Shaping a minibinder for a molybdopterin-binding domain protein

A lone tryptophan marks the site on this target, an oxidoreductase molybdopterin-binding domain-containing protein from Planctomycetaceae. It belongs to a nonpolar patch that includes leucines, prolines and a phenylalanine, with acidic residues nearby.

Target sequence: MSSSLTICGTIGEPVQLTATELSQLPEAWQVRDLATVVPGREGAAIRLSALLDAFPPTEGATHITLHASRDGFAASLPMEAVRDVGLLVYEQNAAPLTAERGGPFRFLIENAAPCKTAELDACANVKFVDRIEYSRGPGADTR

Starting binder, 66 residues: RIVRVDMSFGEFLRAAIELTRRGEMDAEEFRTLVAYYQRGGSDFEAKSPRQVELLELIQRRAEELQ

Co-folded model of the target and the binder:
């Protein structure tokens, strides 16, 4: 069935969007072919910058936290550091992501450094994402 | 002037997404109106005749989604 991405935290109204609804957001916000920006990756994504601009946090927010609730996993990232390189993957093979493909959503950092080598590295590529949380300071981080 | 959209944010968002998909609202218009609701709720101070038109379309589309 359709899982929703939740955007919550320091925001006016929480946002819930299915993969279909994400795919229907303005074309300029989409990466319809992930391979063009992340070699070797298939599927479609929406740019994090577009999500942040369309569903902005309230004043003072500095971080986003990517939650994979099924695993109790969270990664908290500085919003300004990640906004222009973050991608939220919602589709592969013209369908919402299955659990085997890391669904309901995946977060990717464009040109990420190897895991454990930088703040914006492959360890912040999060599978099973279902919630993005805004906060005024670092949020939960189980890495 | 003041345009009240009598719907929840979720209903507003779904209607706005549909209008955008249909090409009746562009990306900047979508972003502006959604952000406005987020900050001030459903009472819009429309800044142009175009915003009035879009808010009326959103209202009509949301009623159709009922």
């Amino acid at each position: 069935m359709s899982s929703s991405l939740t955007i919550c935290g320091t925001i006016g109204e929480p946002v819930q969007l299915t993969a279909t609804e994400l795919s229907q957001l303005p074309e300029a916000w989409q990466v319809r072919d992930l391979a063009t920006v992340v070699p070797g990756r298939e599927g479609a994504a929406i740019r994090l910058s577009a999500l942040l601009d369309a569903f902005p946090p309230t004043e003072g927010a500095t971080h986003i936290t990517l939650h994979a609730s099924r695993d109790g996993f969270a990664a908290s990232l500085p919003m300004e550091a990640v906004r222009d390189v973050g991608l939220l993957v919602y589709e592969q093979n013209a369908a919402p992501l299955t659990a085997e493909r890391g669904g309901p959503f995946r977060f990717l950092i464009e040109n990420a450094a190897p895991c454990k080598t930088a703040e914006l590295d492959a360890c912040a590529n999060v599978k099973f994402v279902d919630r993005i949380e805004y906060s005024r300071g670092p949020g939960a981080d189980t890495r | 002037r003041i345009v009240r959209v009598d719907m929840s944010f979720g209903e507003f968002l779904r209607a706005a997404i549909e209008l955008t998909r249909r090409g009746e609202m562009d990306a900047e218009e979508f972003r502006t109106l959604v952000a406005y609701y987020q900050r001030g709720g459903s009472d819009f101070e429309a800044k142009s005749p175009r915003q009035v038109e879009l808010l009326e379309l959103i209202q009509r589309r949301a009623e159709e989604l009922q």

The binder's first helix lays F9, L13, I17, T20 and R21 along the target from E13 to P26. Its second helix presents A27, F30, R31, V34, A35 and Q38, reaching from target W29 past F55 to the loop at I11. All structures and effects described here are predictions from a model, and none has been checked by experiment. Mutations always refer to the binder.

What does F9R/T20V/Q38S do to the starting design?

Result: The predicted effect is negative. Arginine loses the packing of F9 against target E13 and V15, and serine loses the hydrogen bonds from Q38 to the backbone of target G12 and E13. V20 still meets target P26, so the other two mutations seem likelier causes.

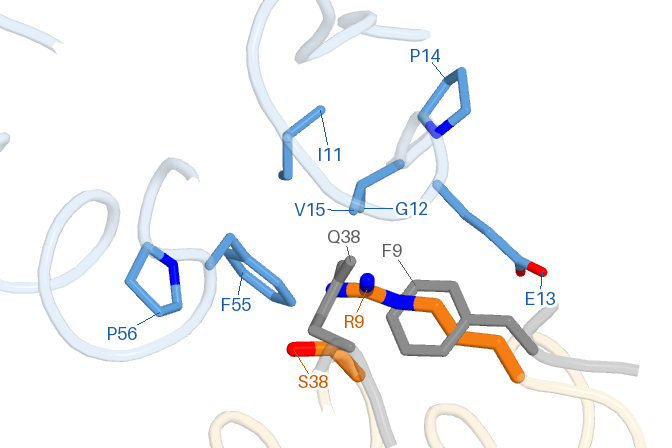
Q38S and F9R near target G12, E13, V15 and P56, with old side chains gray, new ones orange and target residues blue. Throughout, dashed lines are the polar contacts of just the one model drawn; only those that persist from model to model count as bonds in the text.

How does I17M/F30M/R31Y fare?

Result: It is predicted to be strongly deleterious. The binder can no longer be placed reliably. Originally I17 lies against target E21, Q24 and L25, F30 against L25 and W29, and R31 against D53. With both helices altered, no single mutation can be blamed.

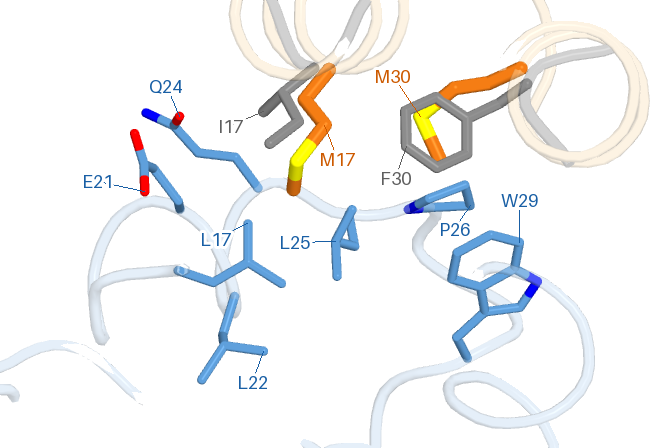
I17M and F30M, overlaid on the earlier pose, near target E21, Q24, L25 and W29.

What follows from the aromatic mutations R14Y/R21F/F30Y?

Result: The modelled interaction gets much weaker, and no dependable pose emerges. The first helix gives up arginines near target E21 and Q24, while position 30 gains a hydroxyl by target L25 and W29. Burying that polar group could be costly, but this variant does not isolate it.

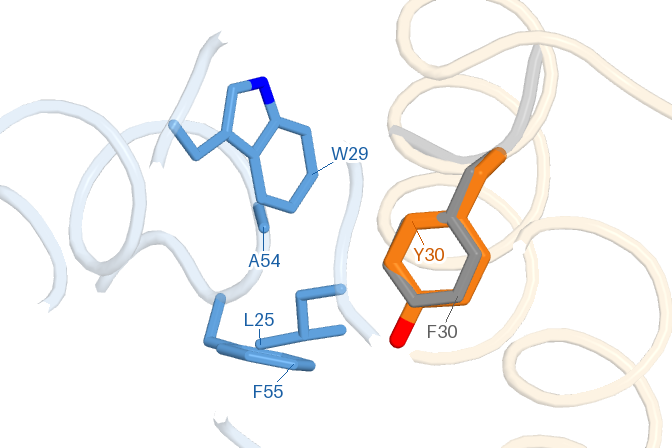
F30Y, overlaid on the earlier pose, among target L25, W29, A54 and F55.

Does L13I, in the first helix, make a difference?

Result: It is predicted to be deleterious. Leucine rests on target L17 and F55, whereas isoleucine only grazes them. Binder Q38 also loses its packing on target I11 and E13. Branching closer to the backbone probably fills this space less well.

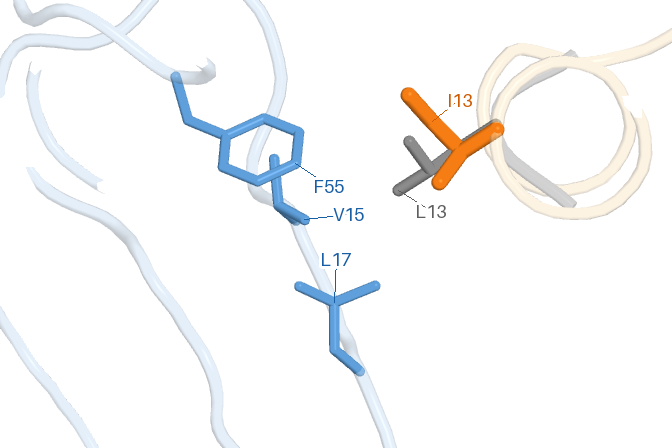
L13I beside target V15, L17 and F55.

What happens with V34Y, in the second helix?

Result: The predicted effect is strongly negative. Valine sits against target F55, and with tyrosine the binder has no convincing placement. The much larger ring probably does not fit.

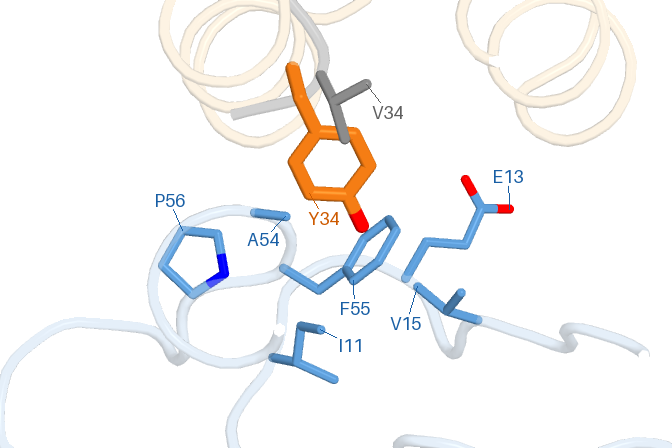
V34Y near target I11, V15, F55 and P56.

How does the second helix respond to Q38E?

Result: The modelled interaction gets weaker. The binder adopts a different pose, with residue 38 against target P26 instead of I11 and E13. Glutamate lacks glutamine's hydrogen-bond donor, and its charge may be repelled by target E13.

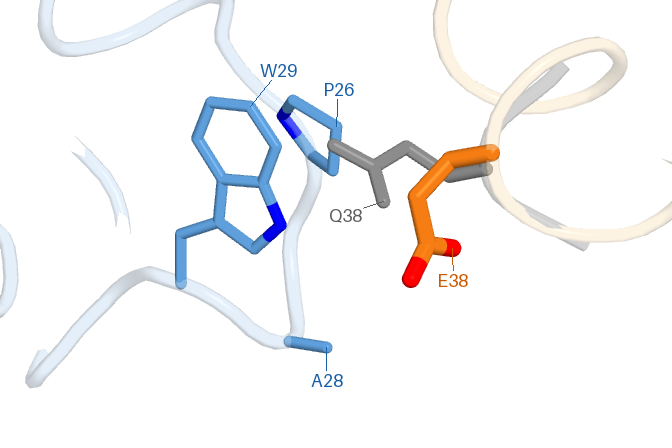
Q38E, with the old binder overlaid on the new pose, near target P26, A28 and W29.

What does A35S do on the same helix?

Result: It is predicted to be beneficial, and this variant becomes the current lead. Serine keeps alanine's contact with target P56 and adds A54. Elsewhere, binder F9 trades target V15 for F55, F30 gains target P26, Q38 gains target P56, and A27 loses target W29. No new hydrogen bond appears, so a subtle resettling may explain the gain.

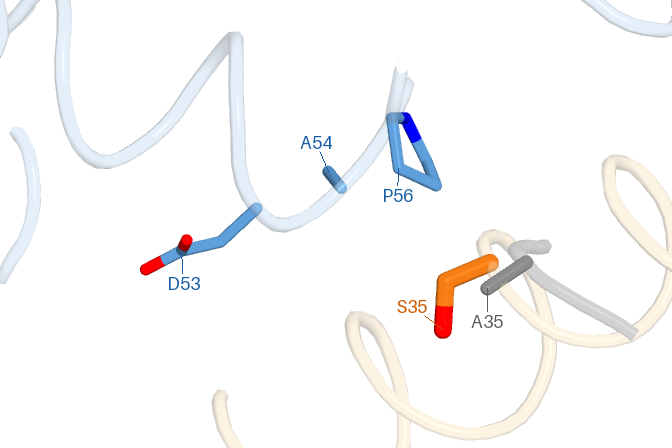
A35S beside target D53, A54 and P56.

With S35 carried forward, what is the effect of I17E/A27L/R31S?

Result: The modelled interaction gets far weaker, leaving the pose uncertain. The mutations put an acid near target E21 and L25, add bulk against target P26, and remove an arginine that meets target W29 and D53. Any of these could contribute.

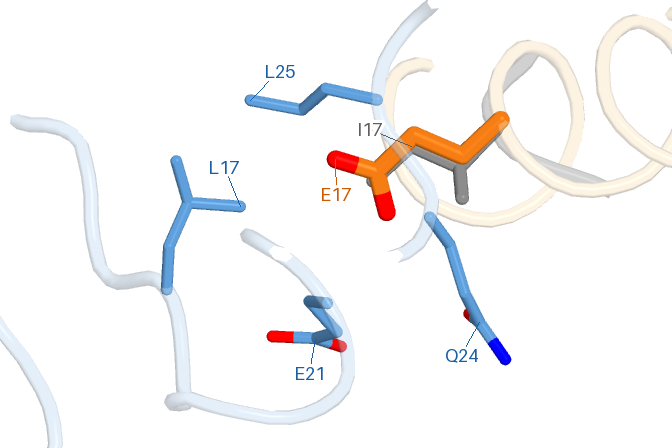
I17E, overlaid on the earlier pose, near target L17, E21, Q24 and L25.

How does L13I behave in the current lead?

Result: Here it is predicted to be strongly deleterious. Isoleucine again only brushes target L17 and F55. Some contacts form elsewhere, but binder F9 leaves target F55, F30 leaves P26, and S35 leaves P56. Losses in both backgrounds suggest that leucine's shape matters.

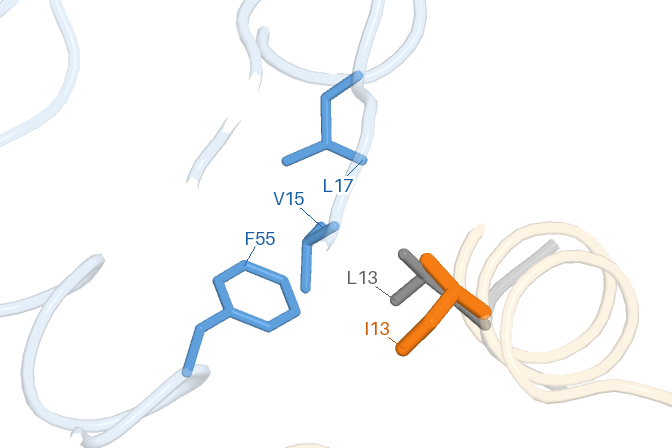
L13I in the S35 background, with target V15, L17 and F55.

What does F30V do on its own?

Result: The predicted effect is large and negative. Phenylalanine spans target L25, P26 and W29, while the valine variant has no reliable pose. A small nonpolar side chain apparently cannot replace the ring's broad surface.

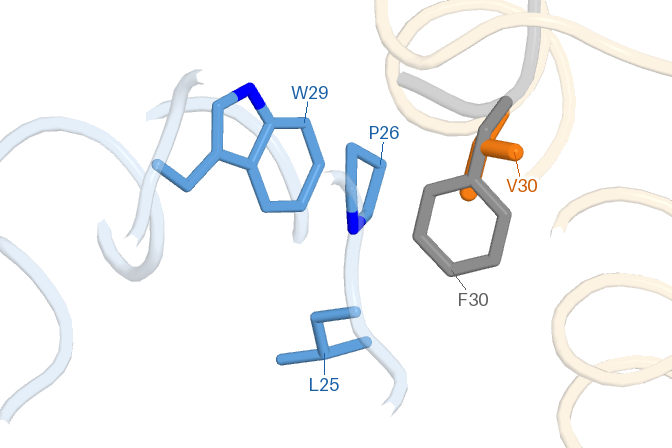
F30V, overlaid on the earlier pose, facing target L25, P26 and W29.

What comes of R21V, in the first helix?

Result: The modelled interaction gets stronger, and V21 joins S35 in the current lead. Both arginine and valine lie against target Q24, so the contacts do not explain the improvement.

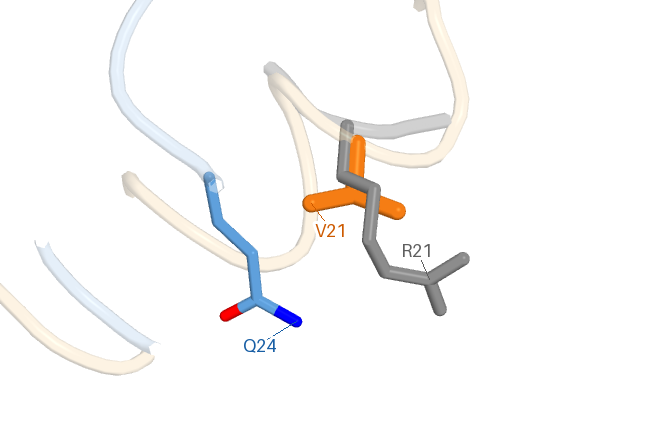
R21V next to target Q24.

How does V21S/F30M/R31Y compare with that design?

Result: It is predicted to be highly deleterious, with no trustworthy placement. The replaced side chains had covered target Q24, L25, P26, W29 and D53. F30M/R31Y also appears in an earlier poor variant, which casts suspicion on the pair without separating their effects.

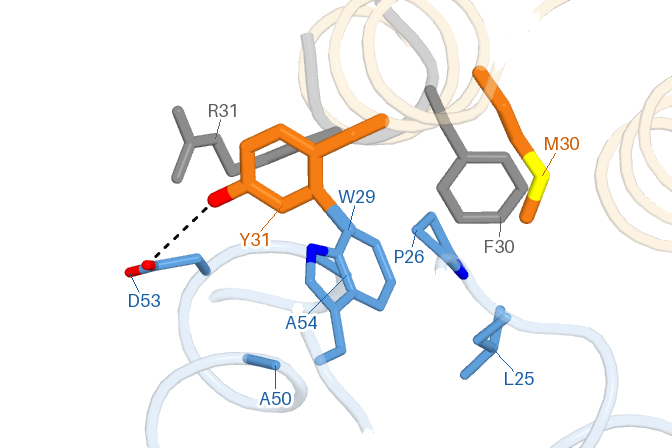
R31Y and F30M near target L25, P26, W29 and D53.

What is the effect of D6N/G10R/Q38V?

Result: The predicted effect is positive, and all three mutations enter the current lead. Where glycine made no lasting contact, R10 in the first helix forms a salt bridge with target E21 and a hydrogen bond to the backbone of target Q16. V38 gives up glutamine's hydrogen bonds and nestles against target I11, F55 and P56. Binder S35 gains a backbone-to-backbone hydrogen bond with target A54, and Y37 now meets target E13. Loop residue 6 has no stable contact before or after, so R10 and V38 are the likelier contributors, in unknown shares.

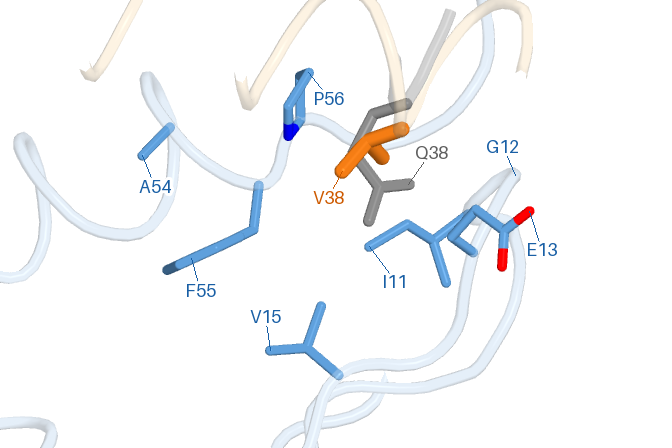
Q38V among target I11, E13, F55 and P56.

Does M7I, in a binder loop, change anything?

Result: It is predicted to be neutral and is not kept. Neither side chain engages the target consistently, which probably explains the indifference.

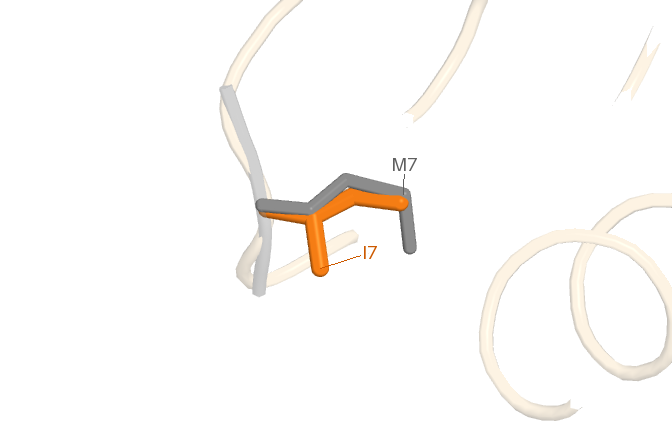
M7I, with no target residue close enough to draw.

How does I17L/V34I/V38S fare?

Result: The modelled interaction gets weaker. Binder L17 and I34 keep their predecessors' partners, but S38 exchanges the nonpolar packing of valine for a backbone hydrogen bond with target E13. Binder L13 also loses target L17, T20 loses P26, and S35 loses its hydrogen bond to A54. The serine is a plausible cause, though the other mutations could also shift the helices.

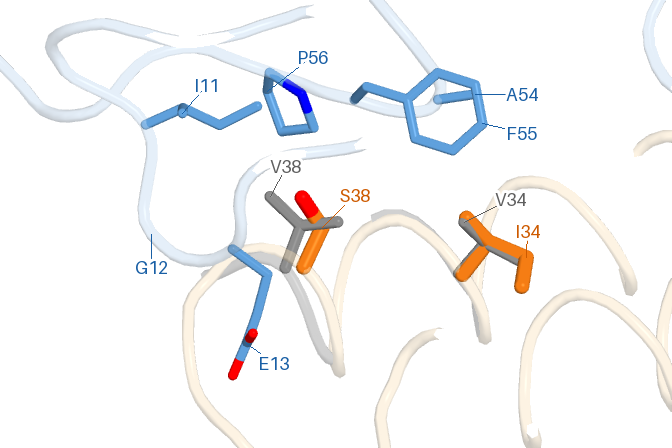
V38S and V34I near target I11, E13, F55 and P56.

What does A27V do in the second helix?

Result: The predicted effect is strongly negative. Alanine tucks against target P26, and with valine no well-defined pose remains. There is probably too little room for a branched side chain.

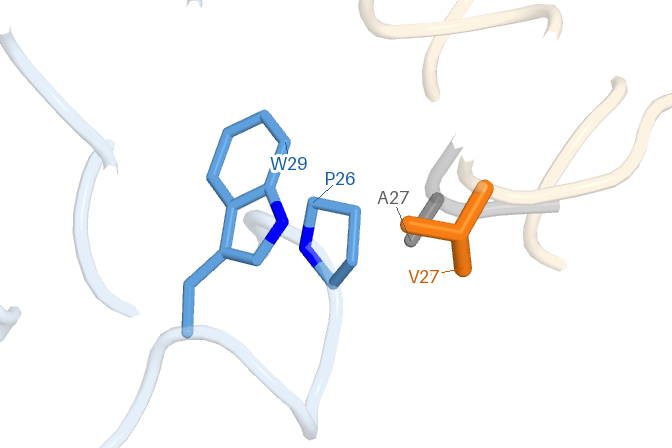
A27V beside target P26 and W29.

The best design overall carries D6N/G10R/R21V/A35S/Q38V. Its predicted interaction is far better than that of the start, and its interface is modelled with confidence.

Final sequence: RIVRVNMSFREFLRAAIELTVRGEMDAEEFRTLVSYYVRGGSDFEAKSPRQVELLELIQRRAEELQ

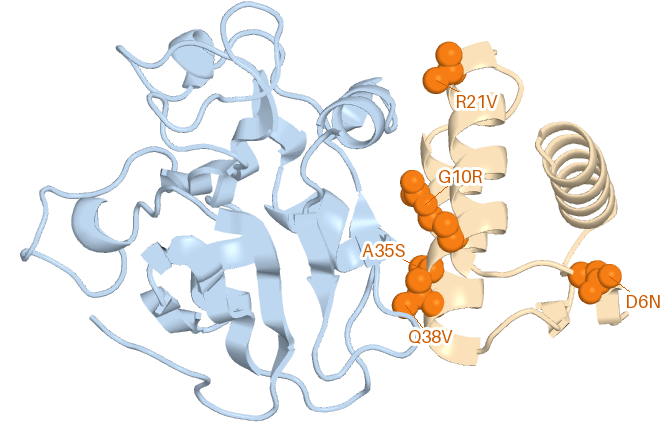
The final complex, with the target pale blue, the binder pale orange and side chains that differ from the start as orange spheres.

The predictions favor a binder whose two helices closely match the target's nonpolar patch. That means leucine at 13 against target L17 and F55, phenylalanine at 30 across target L25, P26 and W29, a compact valine at 34 on target F55, and a small alanine at 27 against target P26. Serine at 35 and valine at 21 each help on their own.

Arginine at 10, paired with target E21, and valine at 38, against target I11, F55 and P56, are favored as part of one combination. Binder F9, I17 and R31 also line the interface, though their individual importance is unresolved. The predictions argue against extra bulk at 27 or 34, isoleucine at 13, a small side chain at 30 and a negative charge at 38.